Student: The target is an Fe-S metabolism associated domain-containing protein from Idiomarinaceae, possibly just one domain of it: MHSNTHNTIKDGSTPNLGAPSATEILNSLQHMPGWEQRYRYVLELAKTVTPDAVEHNQSHAVRGCEAPVWLRIETTAENTLRYYTDSSSRLIRGLLVILFAPVQNQSPEHMVAFSFEDWLRSCGLQQQLTPSRSNGLFHICQHAKTSAEALL

The starting design is a 69-residue minibinder: QTLRELKRERRALKREYGPRLKAARARLRAARKSGDKKAIKAAEQELEDVKDLFDVLLAGYNNKIAELQ

The two are predicted to dock like this:
Amino acid sequence: MHSNTHNTIKDGSTPNLGAPSATEILNSLQHMPGWEQRYRYVLELAKTVTPDAVEHNQSHAVRGCEAPVWLRIETTAENTLRYYTDSSSRLIRGLLVILFAPVQNQSPEHMVAFSFEDWLRSCGLQQQLTPSRSNGLFHICQHAKTSAEALL
Amino acid sequence: QTLRELKRERRALKREYGPRLKAARARLRAARKSGDKKAIKAAEQELEDVKDLFDVLLAGYNNKIAELQ
Repeated sequence: MHSNTHNTIKDGSTPNLGAPSATEILNSLQHMPGWEQRYRYVLELAKTVTPDAVEHNQSHAVRGCEAPVWLRIETTAENTLRYYTDSSSRLIRGLLVILFAPVQNQSPEHMVAFSFEDWLRSCGLQQQLTPSRSNGLFHICQHAKTSAEALL
Repeated sequence: QTLRELKRERRALKREYGPRLKAARARLRAARKSGDKKAIKAAEQELEDVKDLFDVLLAGYNNKIAELQ
């Protein structure tokens, strides 16, 4: 059953990525009034993705993206999901850290209901994306939603 | 924010990033001459980062300017 609580921000973190929580990301961005400062922060977040966070194989590859992207989804014993992402583009890598932060360690229902577009806009990052980058990012998010929906 | 202010800020962005792109390209050329594979990869990553940052910032100004025209 799909949840109607999309965009509820939960403070989950991924132990394997060392990335900040969704709450920490929002707090940081609230102190960055210019989009240049915000996107420099995105590039810094790319550094939190450890080498080999997700194996670069065909089962993890997300097709239809301009830059190579890999996604691995792990189900916990508590029936929540953990997402491990990587990309050859550092900009995309950092954006994926931000995009997946609010859904880490949450239910499959939460992922299916979550609005990534609203989240990215709340972060103040949507205005500066070309259509090609925006479409590619949301394609990855939809791939994750499809995987989560299969677990319902 | 006015159209004139946005165009001025876009010009300032180009003035900042032109030399940064030129310097990153020069560092990549120097790294390739060295043959050091780690230096080459680092310089390629730096150039990609500068290009990507410039592209998203430029798109931000272009999108806002288009909305006002």

Where do they meet?

Tutor: Every structure and effect here is predicted, and none comes from a binding measurement. The site is helical, comprising target W35, E36, Y39, R40, L43, E44, K47, R90, L91, Q127 and Q128. The binder's second helix lays L53, V56, L57 and Y61 against it, while D49 forms a salt bridge with target R90. From the first helix, Y17 hydrogen-bonds to target E36.

Student: If we introduce L57I and N63S, should we expect the binder to improve?

Tutor: No, expect a decline. I57 keeps target W35 but trades E36 for Y39, and S63 loses the hydrogen bond to the target's Q127 backbone. The binder shifts, gaining a salt bridge from E46 to target R40 but losing Y17's hydrogen bond. Either mutation could be responsible.

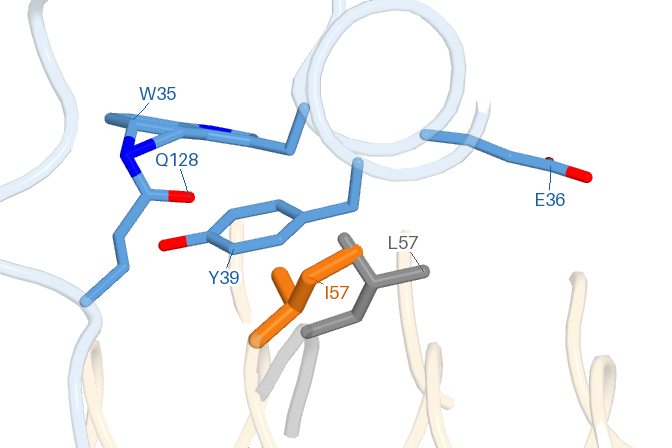
L57I near target W35, E36, Y39 and Q128, with the old side chain gray, the new one orange and target residues blue. The close-ups each come from a single predicted structure, whose polar contacts are dashed; the text goes by what most predictions agree on, which may be fewer bonds.

Student: How does E48N with Y61V compare with the parent sequence?

Tutor: It probably underperforms, and its placement is uncertain. In the parent, E48 only grazes target S88, S89 and R90, while Y61 rests against W35. Valine may be too short to replace that ring.

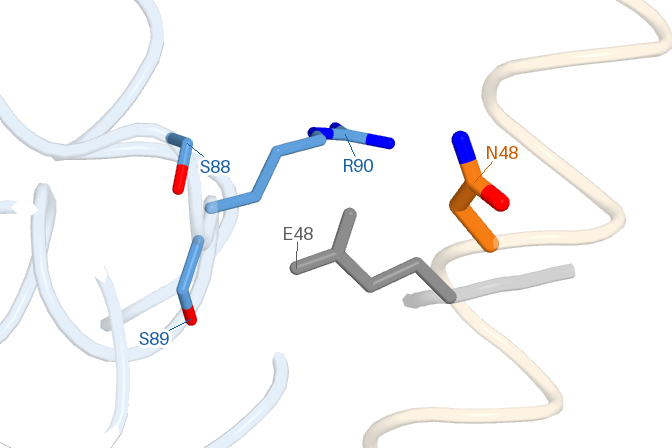
E48N near target S88, S89 and R90.

Student: After R20N, does the binder hold the target more or less avidly?

Tutor: Less avidly, the prediction suggests. R20 sits near target R40, so removing its positive charge might seem helpful. Yet the mutant has no reliable docking, and the contacts don't explain the decline.

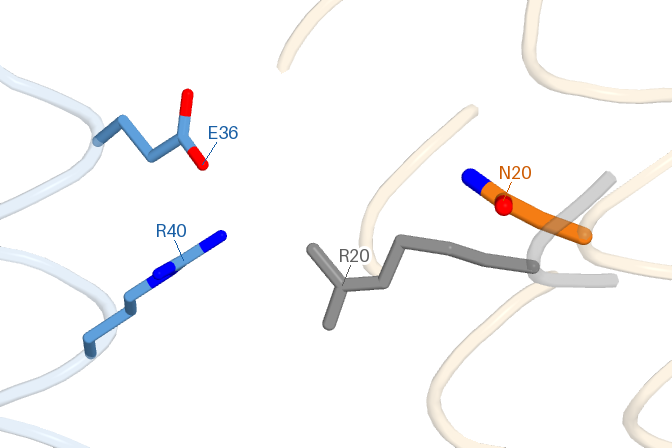
R20N overlaid on the parent's pose, near target E36 and R40.

Student: Should Y17W with A59E improve it?

Tutor: No, a decline is expected. E59 reaches target T130 and forms a salt bridge with R133. However, W17 merely leans on target E36 where tyrosine made a hydrogen bond, and binder N63 and K64 lose target Q127. Those losses may outweigh the gain.

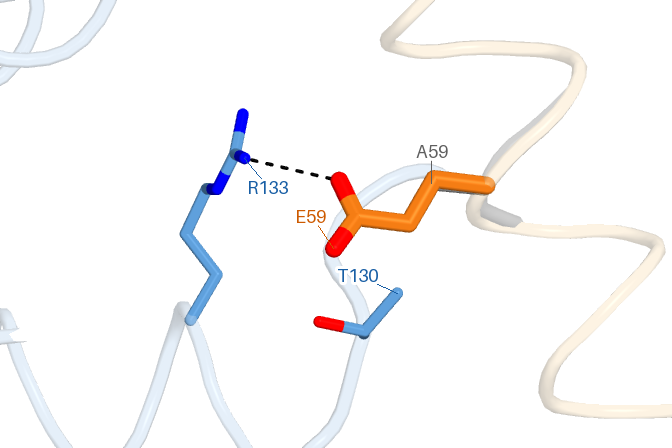
A59E near target T130 and R133, with the old binder overlaid on the new pose.

Student: How do you rate D49T with D52G?

Tutor: Probably below the parent, with no dependable pose. Threonine cannot keep D49's salt bridge to target R90. Glycine removes the side chain lying against target L91 and may also loosen the helix.

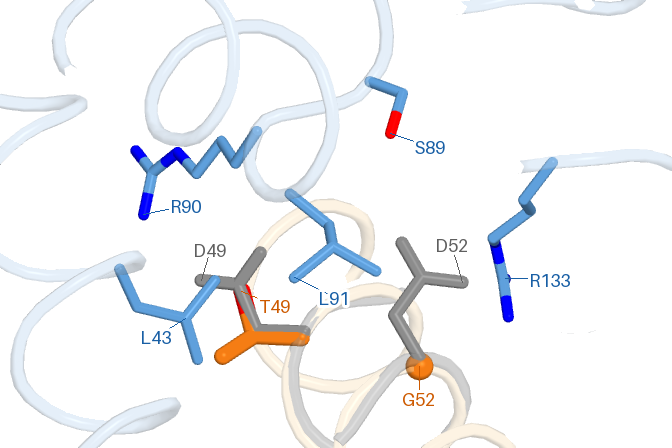
D49T and D52G overlaid on the parent's pose, near target L43, R90 and L91.

Student: Is binding tighter or weaker after D49W and N63E?

Tutor: Much weaker, by prediction, and the docking is unresolved. Tryptophan puts a bulky neutral ring where aspartate paired with target R90. Glutamate also lacks the amide that N63 may use to bond with the target's Q127 backbone.

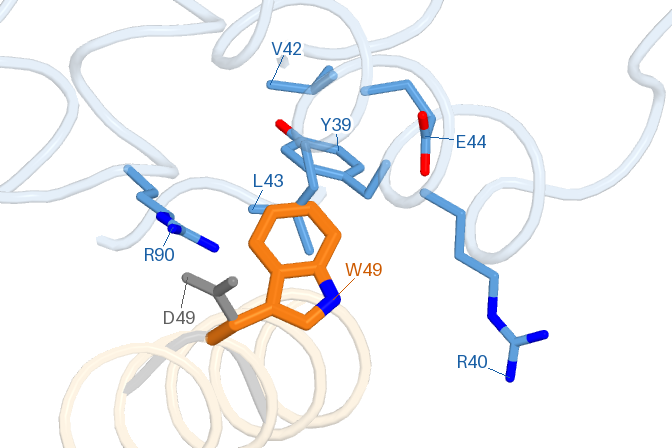
D49W overlaid on the parent's pose, near target R40, L43, E44 and R90.

Student: Would Y17F and L57F bring an improvement?

Tutor: No, expect a decline, with no clear placement. F17 lacks the hydroxyl that bonded to target E36, and F57 may fit poorly where leucine nestled against W35 and E36.

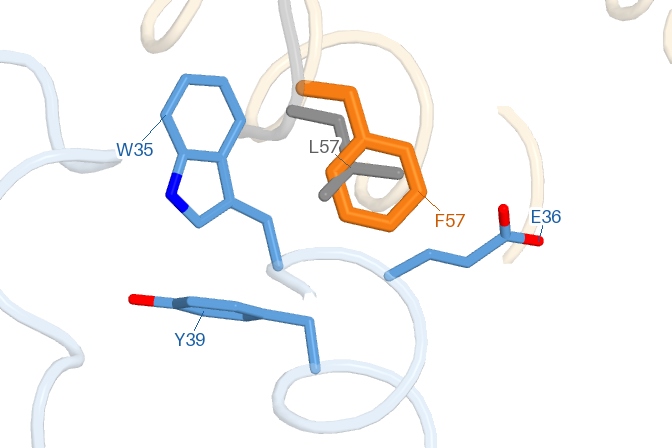
L57F near target W35, E36 and Y39.

Student: How does V56P with E67A measure up?

Tutor: It probably falls far below the parent, and its pose is doubtful. V56 sits among target Y39, L91 and Q128, whereas E67 only skims Q127. Proline disrupts helical hydrogen bonding, making it the likelier cause, though the mutations aren't separated.

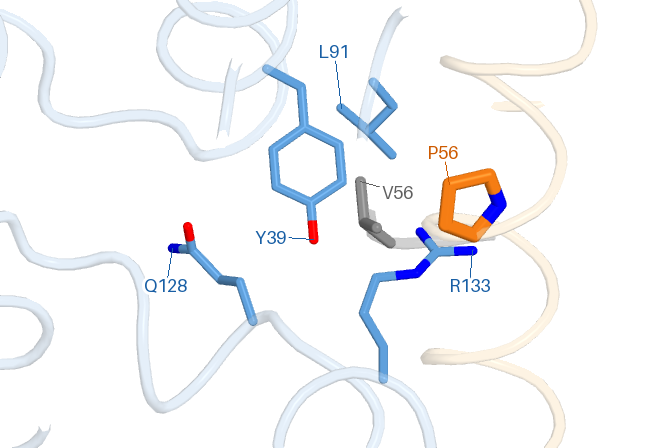
V56P near target Y39, L91, Q128 and R133.

Student: Does D49Y with A59K bind more or less avidly?

Tutor: Far less avidly, the model suggests, without settling on a pose. Again the acid facing target R90 is gone. Lysine, replacing an alanine at the edge of the site, might also repel target R133.

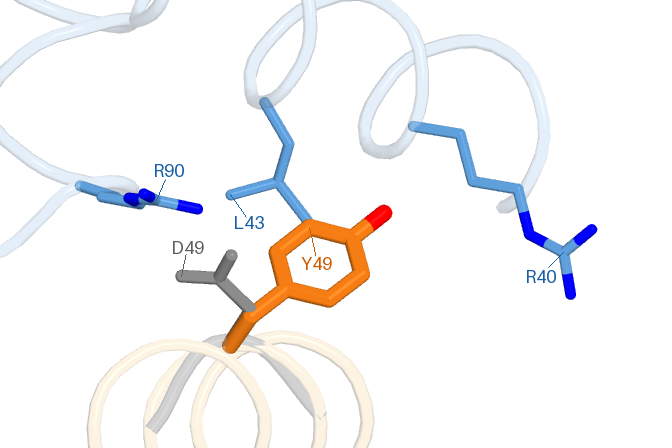
D49Y overlaid on the parent's pose, near target R40, L43 and R90.

Student: Should we expect a gain from Y61S and E67Y?

Tutor: No, expect a steep decline and an uncertain docking. E67 hardly meets the target, so I suspect the loss of Y61's ring against target W35, as with the valine mutant.

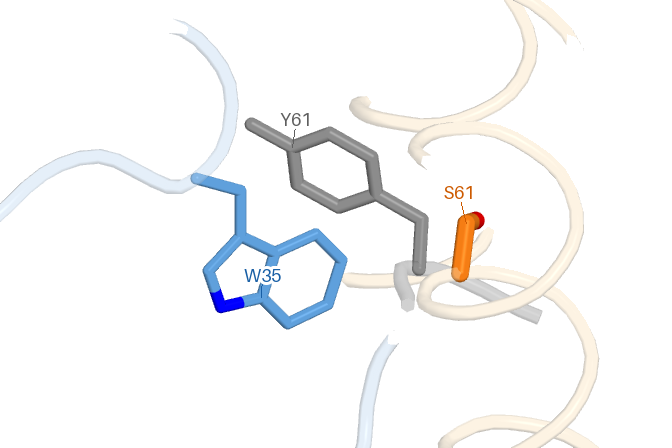
Y61S near target W35.

Student: How does Q45Y with G60E compare?

Tutor: It probably outperforms the parent. G60 had no side chain to offer, while E60 lies against target W35, Y39 and Q127, hydrogen-bonds to Y39, Q127 and Q128, and forms a salt bridge with R133. Binder D49 gains a salt bridge to target K47 too. Y45 gives up the hydrogen bond to target R90, and binder N63 and K64 let go of Q127, so filling position 60 looks like the source of the gain. Both mutations enter the parent sequence.

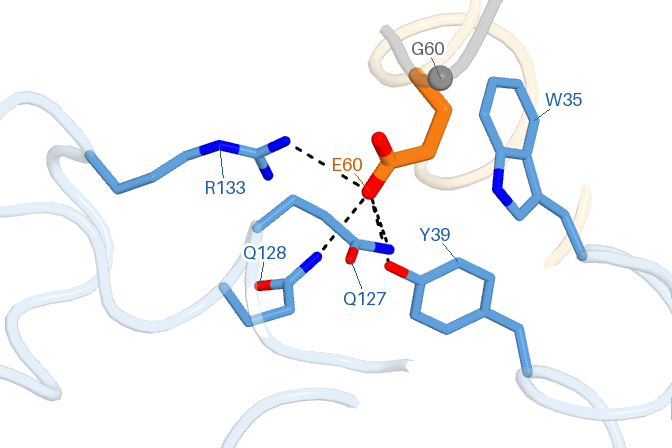
G60E near target W35, Y39, Q127, Q128 and R133.

Student: After L53M, is binding more or less avid?

Tutor: More avid, according to the prediction. Leucine touched target Y39, R40 and L43, while the longer, flexible methionine lies along L43 and E44. The binder shifts, so that its E16 pairs with target R40 and its V56 meets L43, though Y17 and R20 release target E36. Methionine perhaps allows a better seating of the helix. It joins the parent sequence.

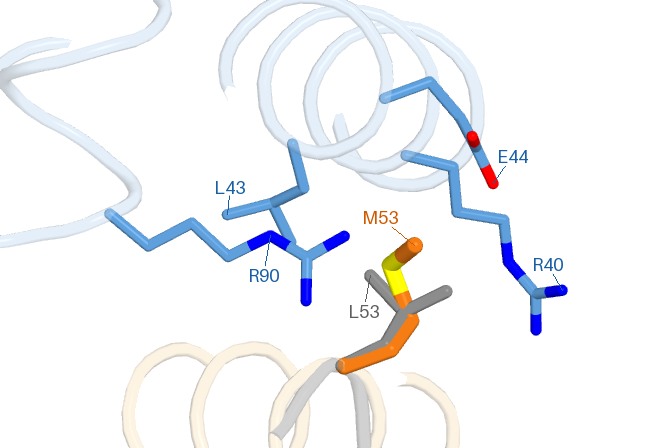
L53M near target R40, L43, E44 and R90, with the old binder overlaid on the new pose.

Student: Would D49T alone improve this parent?

Tutor: No, expect a large decline. D49 forms salt bridges with target K47 and R90, whereas threonine offers just a hydrogen bond to R90. The binder moves, recovering its links to target E36 but losing those the methionine brought. This single mutation suggests the negative charge matters, despite target E44 nearby, and that fits every earlier replacement of D49.

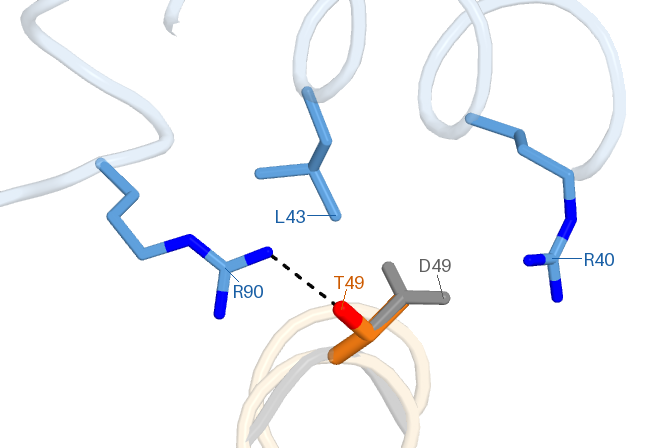
D49T near target R40, L43 and R90, with the old binder overlaid on the new pose.

Student: How do you rate V56L with L57F?

Tutor: Probably far below the parent, with no trustworthy pose. Both original residues now rest on target L43, and L57 also on R40. Enlarging them together may crowd a close fit.

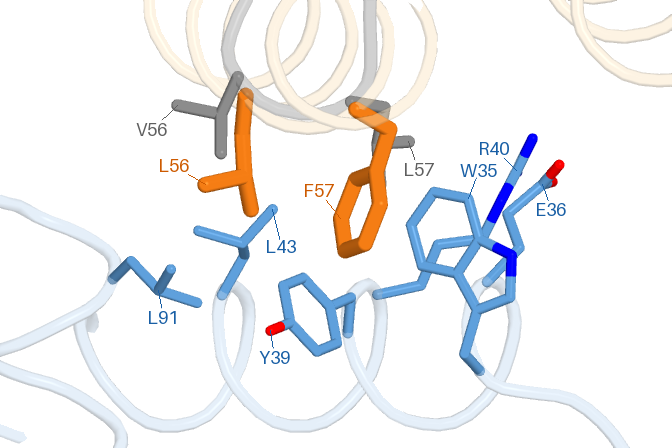
V56L and L57F overlaid on the parent's pose, near target Y39, R40, L43 and L91.

Student: Do E60L and K64L make binding more or less avid?

Tutor: More avid, as modelled. L60 stays against target W35 and Y39 while giving up the salt bridge to R133. L64 keeps target W35 and adds Q128. Nonpolar side chains plausibly cover these rings better than charged ones, although neither mutation can take sole credit. Both are carried forward.

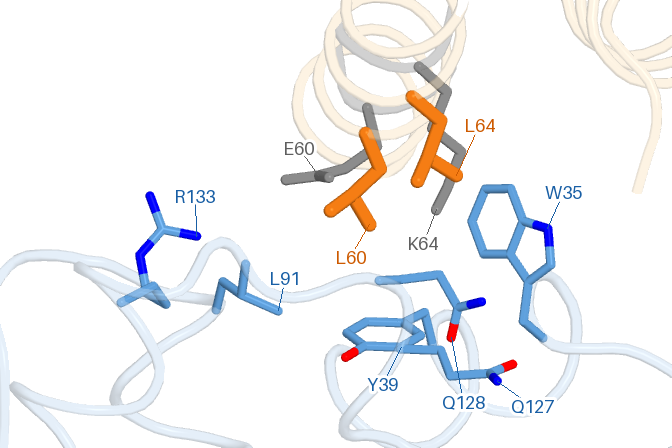
E60L and K64L near target W35, Y39, Q128 and R133.

Student: Should M53E with L60G improve the binder?

Tutor: No, a large decline is expected. Methionine spanned target R40, L43 and E44, but glutamate keeps only L43 and brings its charge close to E44. Glycine leaves target Y39 and scarcely reaches W35. Repulsion and lost packing may both contribute.

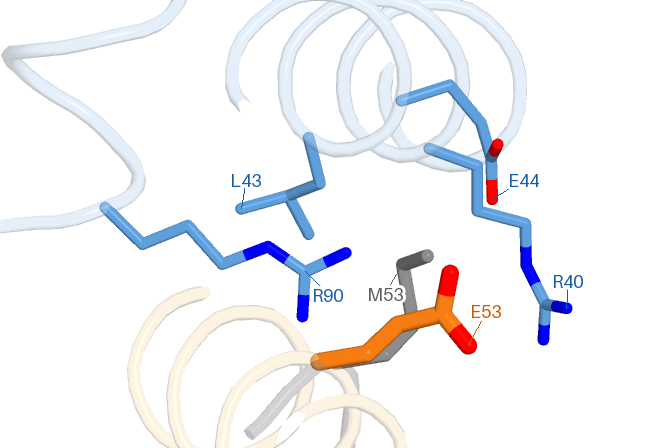
M53E near target R40, L43, E44 and R90.

Student: How does Y61R compare with the parent?

Tutor: It probably does far worse. Y61 lies against target W35 and E36 and hydrogen-bonds to E36. Arginine could in principle pair with that acid, but no convincing pose emerges. Along with the valine and serine mutants, this suggests the ring is important.

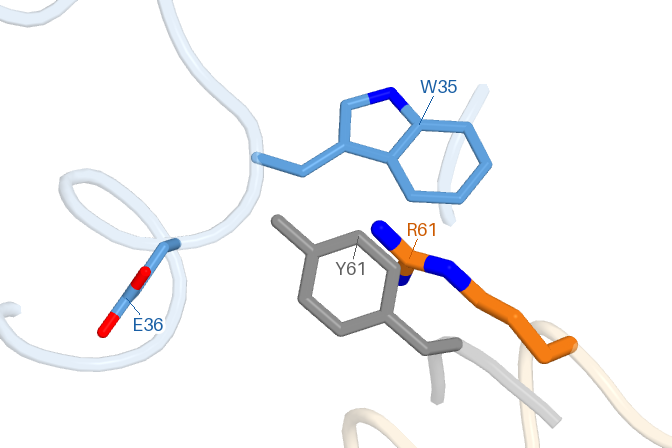
Y61R near target W35 and E36.

Student: Which design comes out best overall?

Tutor: The one carrying Q45Y, L53M, G60L and K64L relative to the start. It is predicted to be far better than the starting design, with a confidently modelled interface: QTLRELKRERRALKREYGPRLKAARARLRAARKSGDKKAIKAAEYELEDVKDMFDVLLALYNNLIAELQ

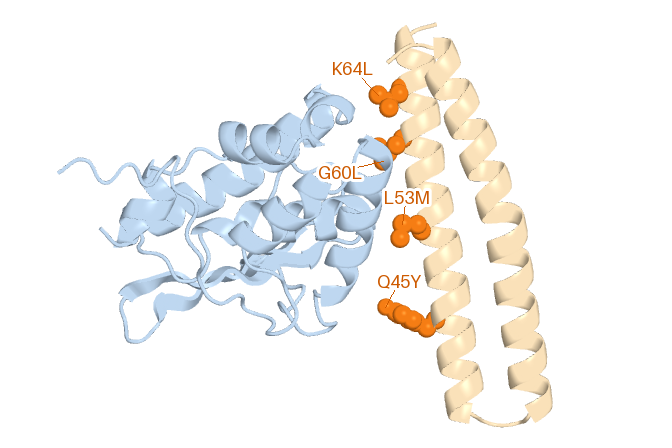
The final complex, with the target pale blue, the binder pale orange and side chains that differ from the start as orange spheres.

Student: So what does this target want from a binder?

Tutor: The predictions favor a nonpolar helix face with an acid at one end. Binder D49 pairs with target K47 and R90, while M53, V56 and L57 gather around target L43. Further along, leucines at 60 and 64 and tyrosine at 61 surround target W35, with L60 also covering Y39 and Y61 bonding to E36. On the first helix, E16 pairs with target R40, and R20 is preferred to asparagine for unclear reasons.

They disfavor losing the charge at 49 or the ring at 61, which single mutations show directly. Paired mutations also caution against an acid at 53, glycine at 60, proline in the binding helix, and extra bulk at 56 and 57.